Nanobody design against a Vibrio carboxymuconolactone decarboxylase family protein

The target is a carboxymuconolactone decarboxylase family protein from the Vibrio harveyi group.

Target sequence: MKEFGSLSERQRELISLNVANYNQCHYCVSGHTFSAKRIGLTLEECSDAQRGIAEDSGEQAMLFLSRTILERKGNISQDDIELAFYNGLTENQIIQVCAWTALNTFSNWVNNITKPKIDFPKIDII

Starting nanobody, numbered sequentially along the chain: DVQLVESGGGLVQPGGSLRLSCAASESIFRYPFMAWYRQGPGEQRELVAVINKKGSPKYADSVKGRFTISRDNAKNMVYLLMSNLRPEDTAVYYCNRLSIRPWGQGTQVTVSS

Modelled complex:
Amino acid sequence: MKEFGSLSERQRELISLNVANYNQCHYCVSGHTFSAKRIGLTLEECSDAQRGIAEDSGEQAMLFLSRTILERKGNISQDDIELAFYNGLTENQIIQVCAWTALNTFSNWVNNITKPKIDFPKIDII
Amino acid sequence: DVQLVESGGGLVQPGGSLRLSCAASESIFRYPFMAWYRQGPGEQRELVAVINKKGSPKYADSVKGRFTISRDNAKNMVYLLMSNLRPEDTAVYYCNRLSIRPWGQGTQVTVSS
Repeated sequence: MKEFGSLSERQRELISLNVANYNQCHYCVSGHTFSAKRIGLTLEECSDAQRGIAEDSGEQAMLFLSRTILERKGNISQDDIELAFYNGLTENQIIQVCAWTALNTFSNWVNNITKPKIDFPKIDII
Repeated sequence: DVQLVESGGGLVQPGGSLRLSCAASESIFRYPFMAWYRQGPGEQRELVAVINKKGSPKYADSVKGRFTISRDNAKNMVYLLMSNLRPEDTAVYYCNRLSIRPWGQGTQVTVSS
């Protein structure tokens, strides 16, 4: 059973790529691209996710919400919440996008500090 | 990347109307959302209106009832009809596909008595 049941594995990888781009984590962008390809995402989809772009409406909404959380430093408004509902997200998905954004930010910071060797194909931060 | 070109801004008196246009360099048919933002001097960009593929709009409370967003997928155009303009609506207006980038040059709207 997946621990983030309202977000699919695909959705989590897309958010991870967007968050890694926002936090400028080269290791994380490369690592999440590697992981995303193993579950069937294309390089184009991964590149688009770094830009906050998805063709699926729900995925686009998740990327936009994640970016809003980052830009507002977690201080999102009632209008931001209402927009997420308008965009098609459920309350559980909004909470899980917030949680996944925070977890990836933590991971991005740790990797930016420790600077581990990139053991997978290097992917440019866009 | 798509290029987005905003136009239709200008100087108007309070209570006036303007129609902003956004021309996209590629087909917008598949874009889940198109949006208008605005940015006043020294402020961050704020979302003004968004419209989904089905044509259903959502507005910021500050413009609800005064602004109308529409999209014409056949012409690759997005519009913002602004009515009953107030000095507080003064800003550079941008269109965007709800993404980090790209951003165009924007179009200046100035509401002054």

None of these binders has been made or tested, so all structures and binding effects are predictions.

1. Probably, L98G leaves the binder holding the target far less tightly. In the starting design, CDR3 residue L98 rests against target F64 and forms a backbone hydrogen bond to target Q60. The mutant cannot be placed reliably on the target. Glycine removes a hydrophobic side chain and loosens the backbone, which this version of the interface may be unable to absorb. The starting design remains the current lead.

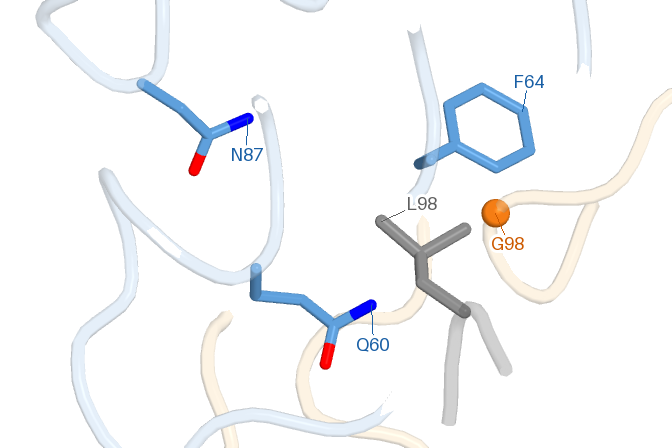
L98G near target Q60, F64 and N87, with the old side chain in gray, the new one in orange and target residues in blue. Here and below, any dashes link polar atoms that lie close in one sampled model; the description keeps to bonds found in a majority of the models.

2. Mutant V50L+N52R brings a large predicted loss of affinity. Both CDR2 residues lie against target Y86 in the current lead, and N52 also makes a backbone hydrogen bond to it. After the replacements, no dependable binding arrangement emerges. Two larger side chains may crowd the tyrosine, but their effects cannot be separated, and neither is kept.

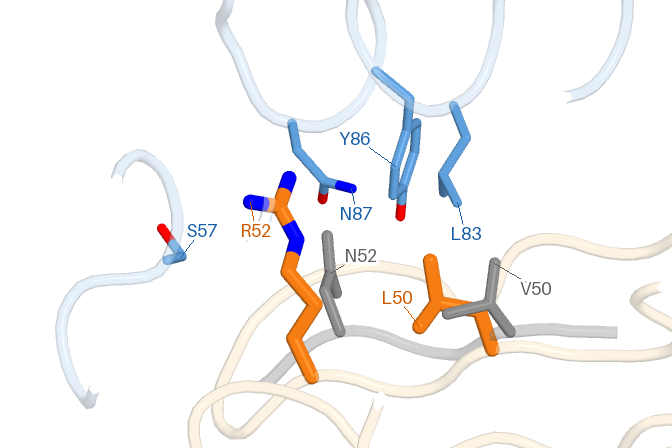
V50L+N52R with target S57, L83, Y86 and N87.

3. When it comes to P32T+K58F, predicted binding gets better. In CDR1, P32 sits against target E55, S57 and Q60. T32 keeps the Q60 contact and adds a hydrogen bond to the backbone of target A54. In CDR2, F58 gives up the lysine's salt bridge to target E82 but still covers E82, L83 and Y86, where an aromatic ring plausibly suits the leucine and tyrosine.

   The surroundings shift too. Binder R30 gains a salt bridge to target D48, and binder Y31 meets target I53. Target Y86 loses its contacts with binder F33 and V50 and its hydrogen bond with N52, but gains a backbone hydrogen bond with binder P57. Neither replacement can be credited alone, and the pair becomes the current lead.

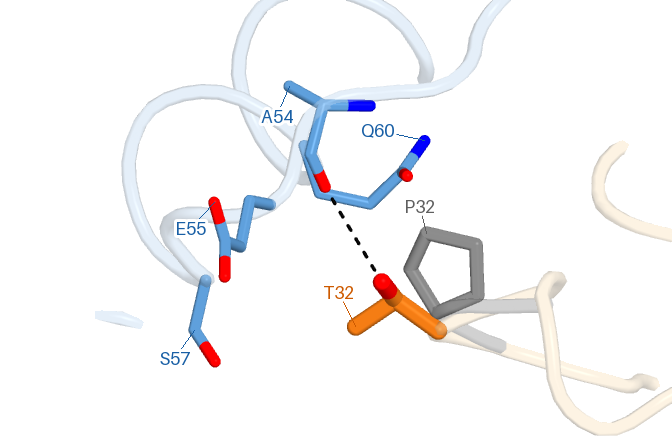
P32T with target A54, E55, S57 and Q60, the old binder laid onto the new pose.

4. F58W probably leaves the binder attached much more weakly. The phenylalanine in CDR2 covers target E82, L83 and Y86, whereas the tryptophan mutant has no well-defined position on the target. The larger double ring may not fit this patch in the same way. F58 stays.

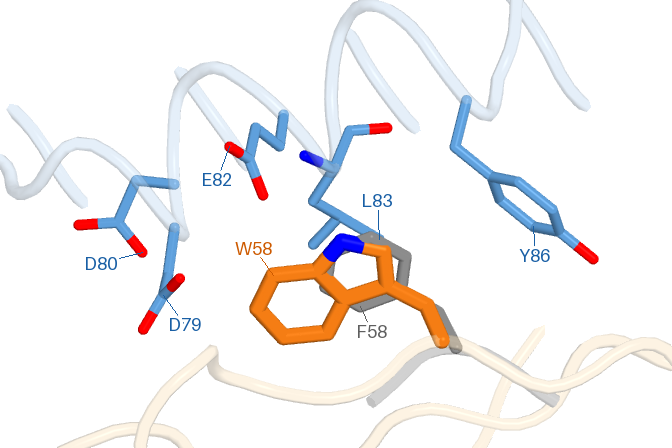
F58W with target D79, D80, E82, L83 and Y86.

5. Mutant P57A gives a predicted drop in affinity. At this CDR2 position, alanine makes the same backbone hydrogen bond to target Y86 as proline, so the contacts do not explain the loss. Proline restricts the backbone and may help hold this stretch in its binding shape. It is retained.

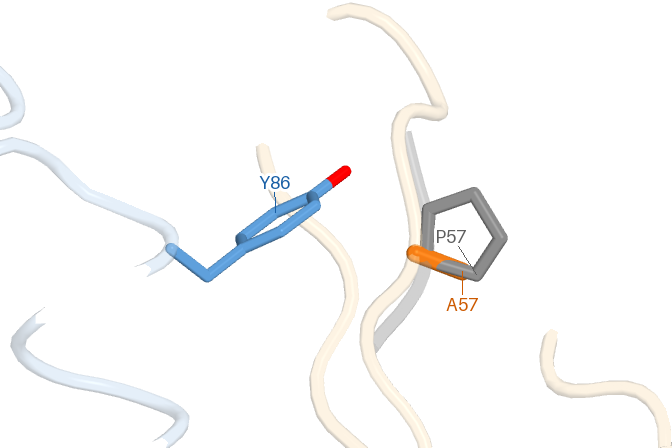
P57A beside target Y86.

6. With N52T+F58K, binding is expected to get much worse. In the current lead's CDR2, N52 has no consistent contact with the target, while F58 lies across target E82, L83 and Y86. The mutant finds no convincing way to dock. Losing the ring is a plausible cause, but lysine was accommodated here in the starting design, and N52T could disturb the loop itself. Both replacements are dropped.

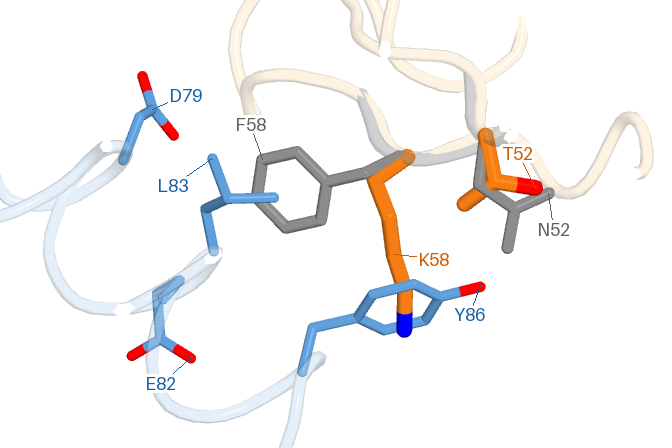
N52T+F58K with target D79, E82, L83 and Y86, the mutant laid onto the earlier design's pose.

7. In all likelihood, F58Y leaves the binder with a far weaker predicted grip. Tyrosine adds only a hydroxyl to the ring that contacts target E82, L83 and Y86, yet the modelled complex becomes unreliable. The hydroxyl may lack room or a hydrogen-bonding partner. Together with F58W, this suggests that being aromatic is not enough, and F58 stays.

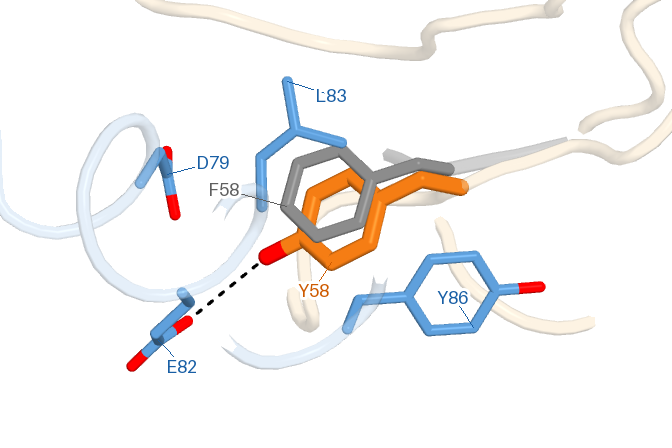
F58Y with target D79, E82, L83 and Y86.

8. Mutant P57R carries a predicted affinity loss. The backbone hydrogen bond to target Y86 gives way to a glancing contact, and binder framework residue D61 ends up near target D79, bringing two negative charges together. As with alanine, losing the proline's restraint on CDR2 may be the underlying problem. The current lead is unchanged.

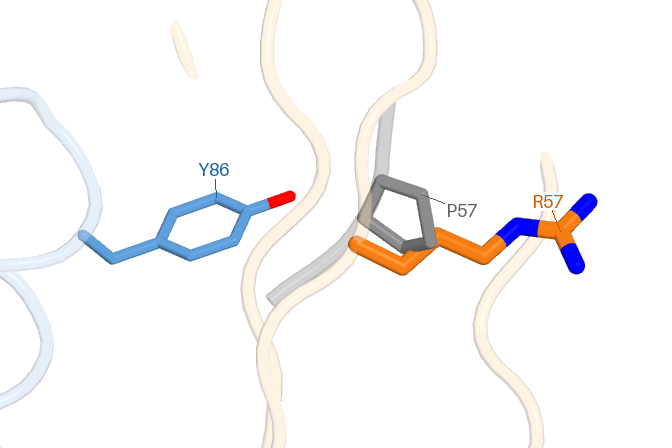
P57R beside target Y86.

9. As for R101L, computed binding gets much worse. This CDR3 arginine sits near the like-charged target R51 in the starting design, but in the current lead it forms a salt bridge with target E71. Leucine cannot supply that charge, and the mutant has no trustworthy placement. The salt bridge therefore seems to help anchor the loop, and R101 is kept.

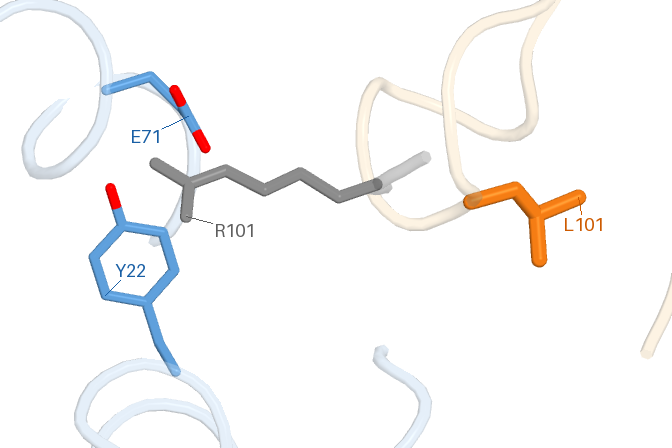
R101L with target Y22 and E71, the mutant laid onto the earlier design's pose.

10. V50I is predicted to leave the binder holding on far less tightly. At the start of CDR2, V50 now rests on target L83. Isoleucine is similarly hydrophobic and only one carbon larger, but the way the mutant binds is left uncertain. Space may be tight here, which would also fit the result for V50L+N52R. V50 stays.

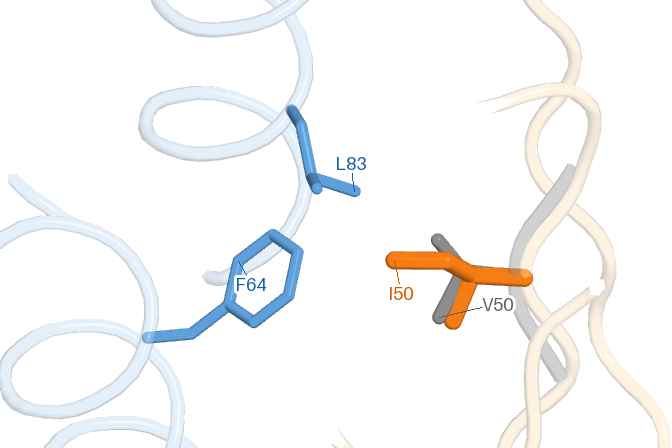
V50I with target F64 and L83.

11. Mutant P57D shows a loss of predicted affinity. Aspartate preserves the backbone hydrogen bond to target Y86, although binder L98, over in CDR3, loses contact with target Q60. Small, positive and negative side chains have now all fared worse than proline, which points to backbone shape more than charge. P57 remains.

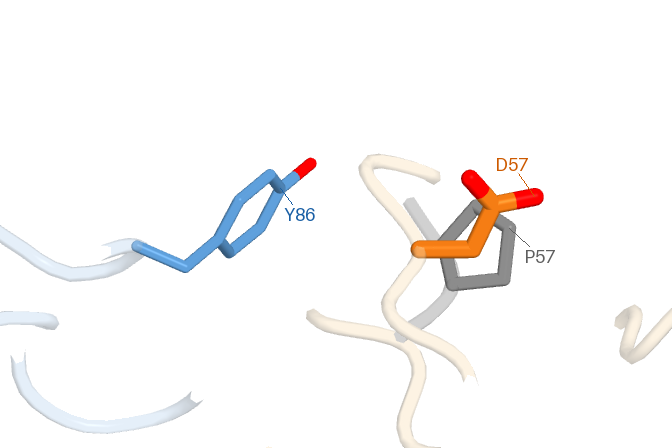
P57D beside target Y86.

12. With F58N, modelled binding gets much worse. A small polar amide replaces the ring lying on target E82, L83 and Y86, and no clear bound arrangement remains. Asparagine probably covers this partly hydrophobic patch poorly. Considered alongside tryptophan and tyrosine, it suggests that both the size and the nonpolar character of phenylalanine matter. The current lead stands.

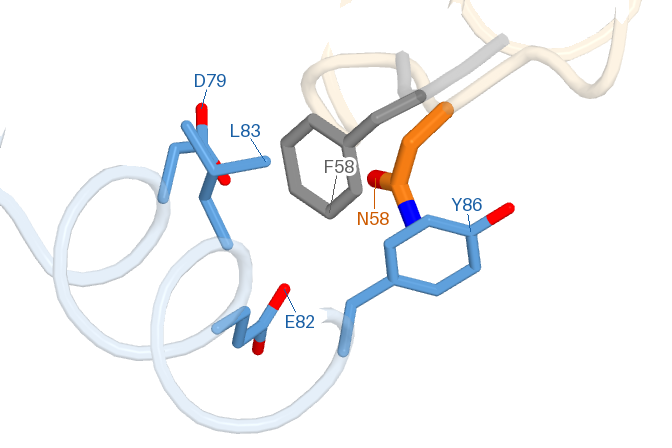
F58N with target D79, E82, L83 and Y86.

13. Probably, F33W leaves the binder holding the target more tightly. In CDR1, F33 contacts target Q60, A61 and N87. Tryptophan keeps these and also reaches target F64 and L83, while binder R97 comes to rest against target R51. In this background, with L98 also lying on F64, the larger ring appears to add useful hydrophobic contact. The mutant becomes the current lead.

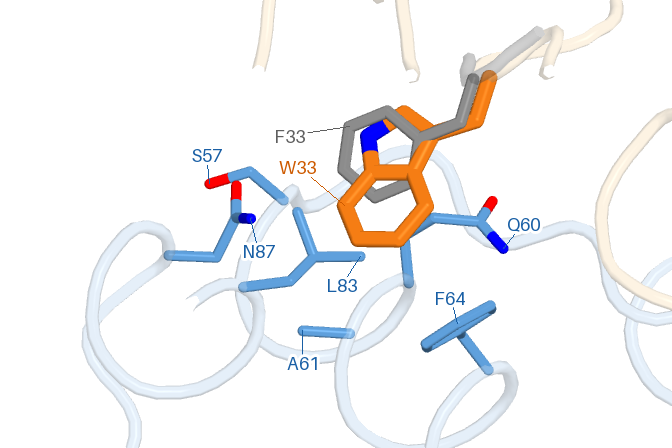
F33W with target S57, Q60, A61, F64, L83 and N87.

14. Mutant L98G+I100Y yields a predicted gain in affinity. In CDR3, L98 lies against target Q60 and F64, whereas G98 only grazes F64 and R67. Y100 keeps the isoleucine's contact with target R67, and an aromatic face can pair well with an arginine.

    L98G alone was very costly in the starting design, so its effect evidently depends on its surroundings. W33 now covers F64 and may make the leucine dispensable, or glycine may help the loop accommodate tyrosine. Neither replacement is isolated in this background, and both pass into the current lead.

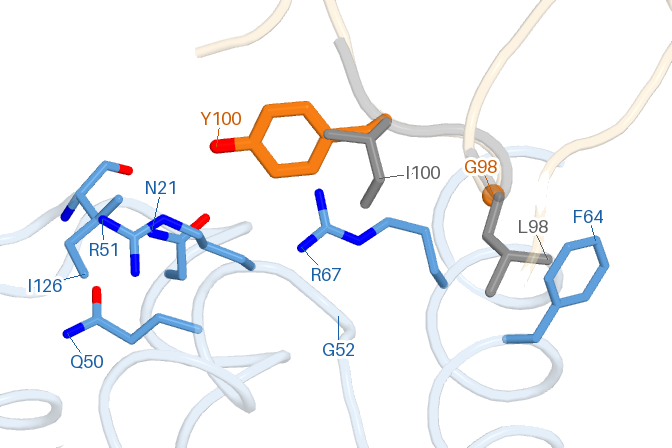
L98G+I100Y with target N21, Q50, R51, G52, F64, R67 and I126.

15. When it comes to W33F, predicted binding gets better. The restored phenylalanine keeps target Q60, A61 and F64 but lets go of L83 and N87. Elsewhere, binder S56 gains a hydrogen bond to target Y86, and binder S99 meets target E71. Binder R30 forms a salt bridge with target E44 and moves away from the like charge of target R51.

    This reverses the replacement in mutant 13, but with a different CDR3. Phenylalanine now reaches F64, as it did not just before that replacement, and the smaller ring may let the altered binder settle better. F33 is carried forward.

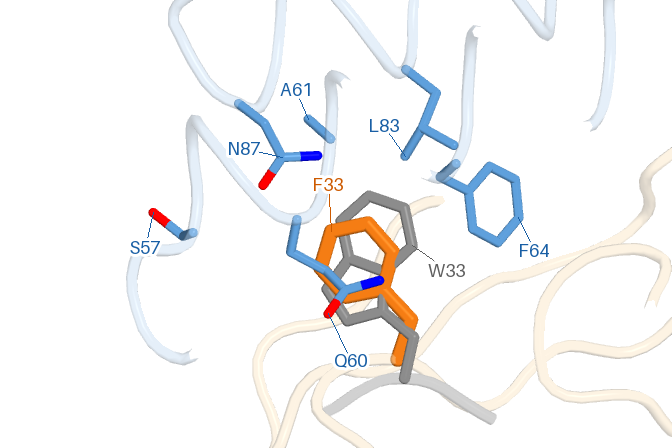
W33F with target S57, Q60, A61, F64, L83 and N87.

16. S99W probably leaves the binder more tightly bound. The CDR3 serine contacts only target E71, while tryptophan spreads across target T68, E71 and R72. Its broad ring plausibly covers the nonpolar parts of these helical side chains. Binder F33 also regains target N87, although the salt bridge from binder R30 to target E44 and a hydrogen bond from binder T32 to target Q60 are lost. The replacement is kept.

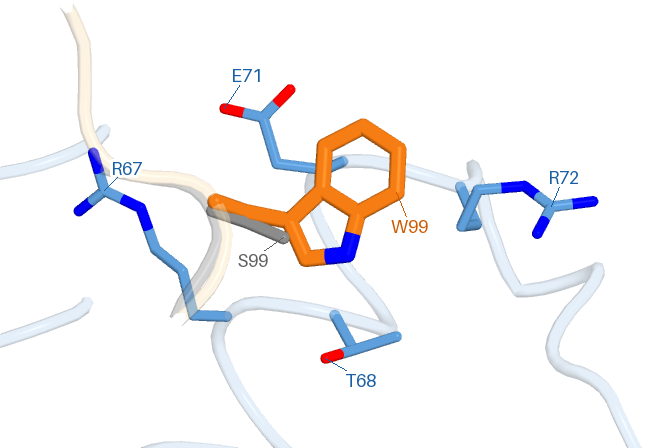
S99W with target R67, T68, E71 and R72.

The best design overall is mutant 16, which differs from the start by P32T+K58F+L98G+S99W+I100Y. It is predicted to bind far better than the starting design, and its interface is modelled with confidence.

Final sequence: DVQLVESGGGLVQPGGSLRLSCAASESIFRYTFMAWYRQGPGEQRELVAVINKKGSPFYADSVKGRFTISRDNAKNMVYLLMSNLRPEDTAVYYCNRGWYRPWGQGTQVTVSS

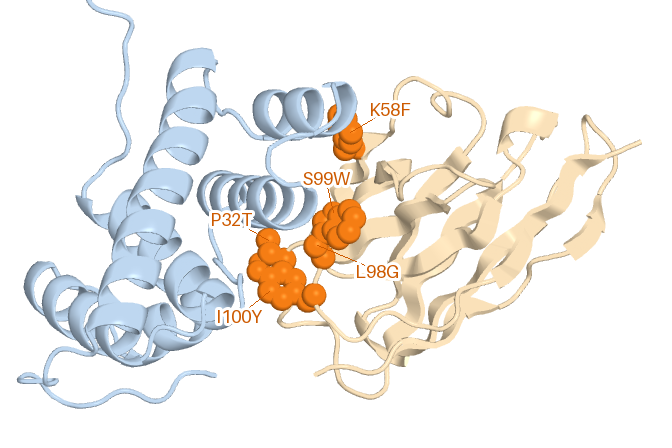
The final complex, with the target in pale blue, the binder in pale orange and the side chains that differ from the start as orange spheres.

The predictions favor a closely fitted CDR2 against the target helix bearing E82, L83 and Y86. That means phenylalanine at binder position 58, valine at 50 against L83, and proline at 57, whose backbone joins binder S56 in hydrogen bonding to Y86. Even small additions, as in F58Y and V50I, are best avoided, as are tryptophan or asparagine at 58 and the loss of the proline.

In CDR1, they favor an aromatic residue at 33 over target Q60, A61 and F64, with phenylalanine preferred alongside G98 and Y100. Binder T32 hydrogen bonds to the backbone of target A54, Y31 lies on target I53, and R30 pairs with target D48, although none of these is tested alone.

In CDR3, they favor large aromatic side chains against the target's charged helical surface. Binder W99 covers target T68, E71 and R72, while Y100 lies against target R51 and R67 and hydrogen bonds to N18. Position 101 appears to need its positive charge for target E71, despite the nearby R67, so a hydrophobic replacement is best avoided. Glycine at 98 is supported only in the later background with Y100, and the choices at 33, 98 and 100 are best judged together.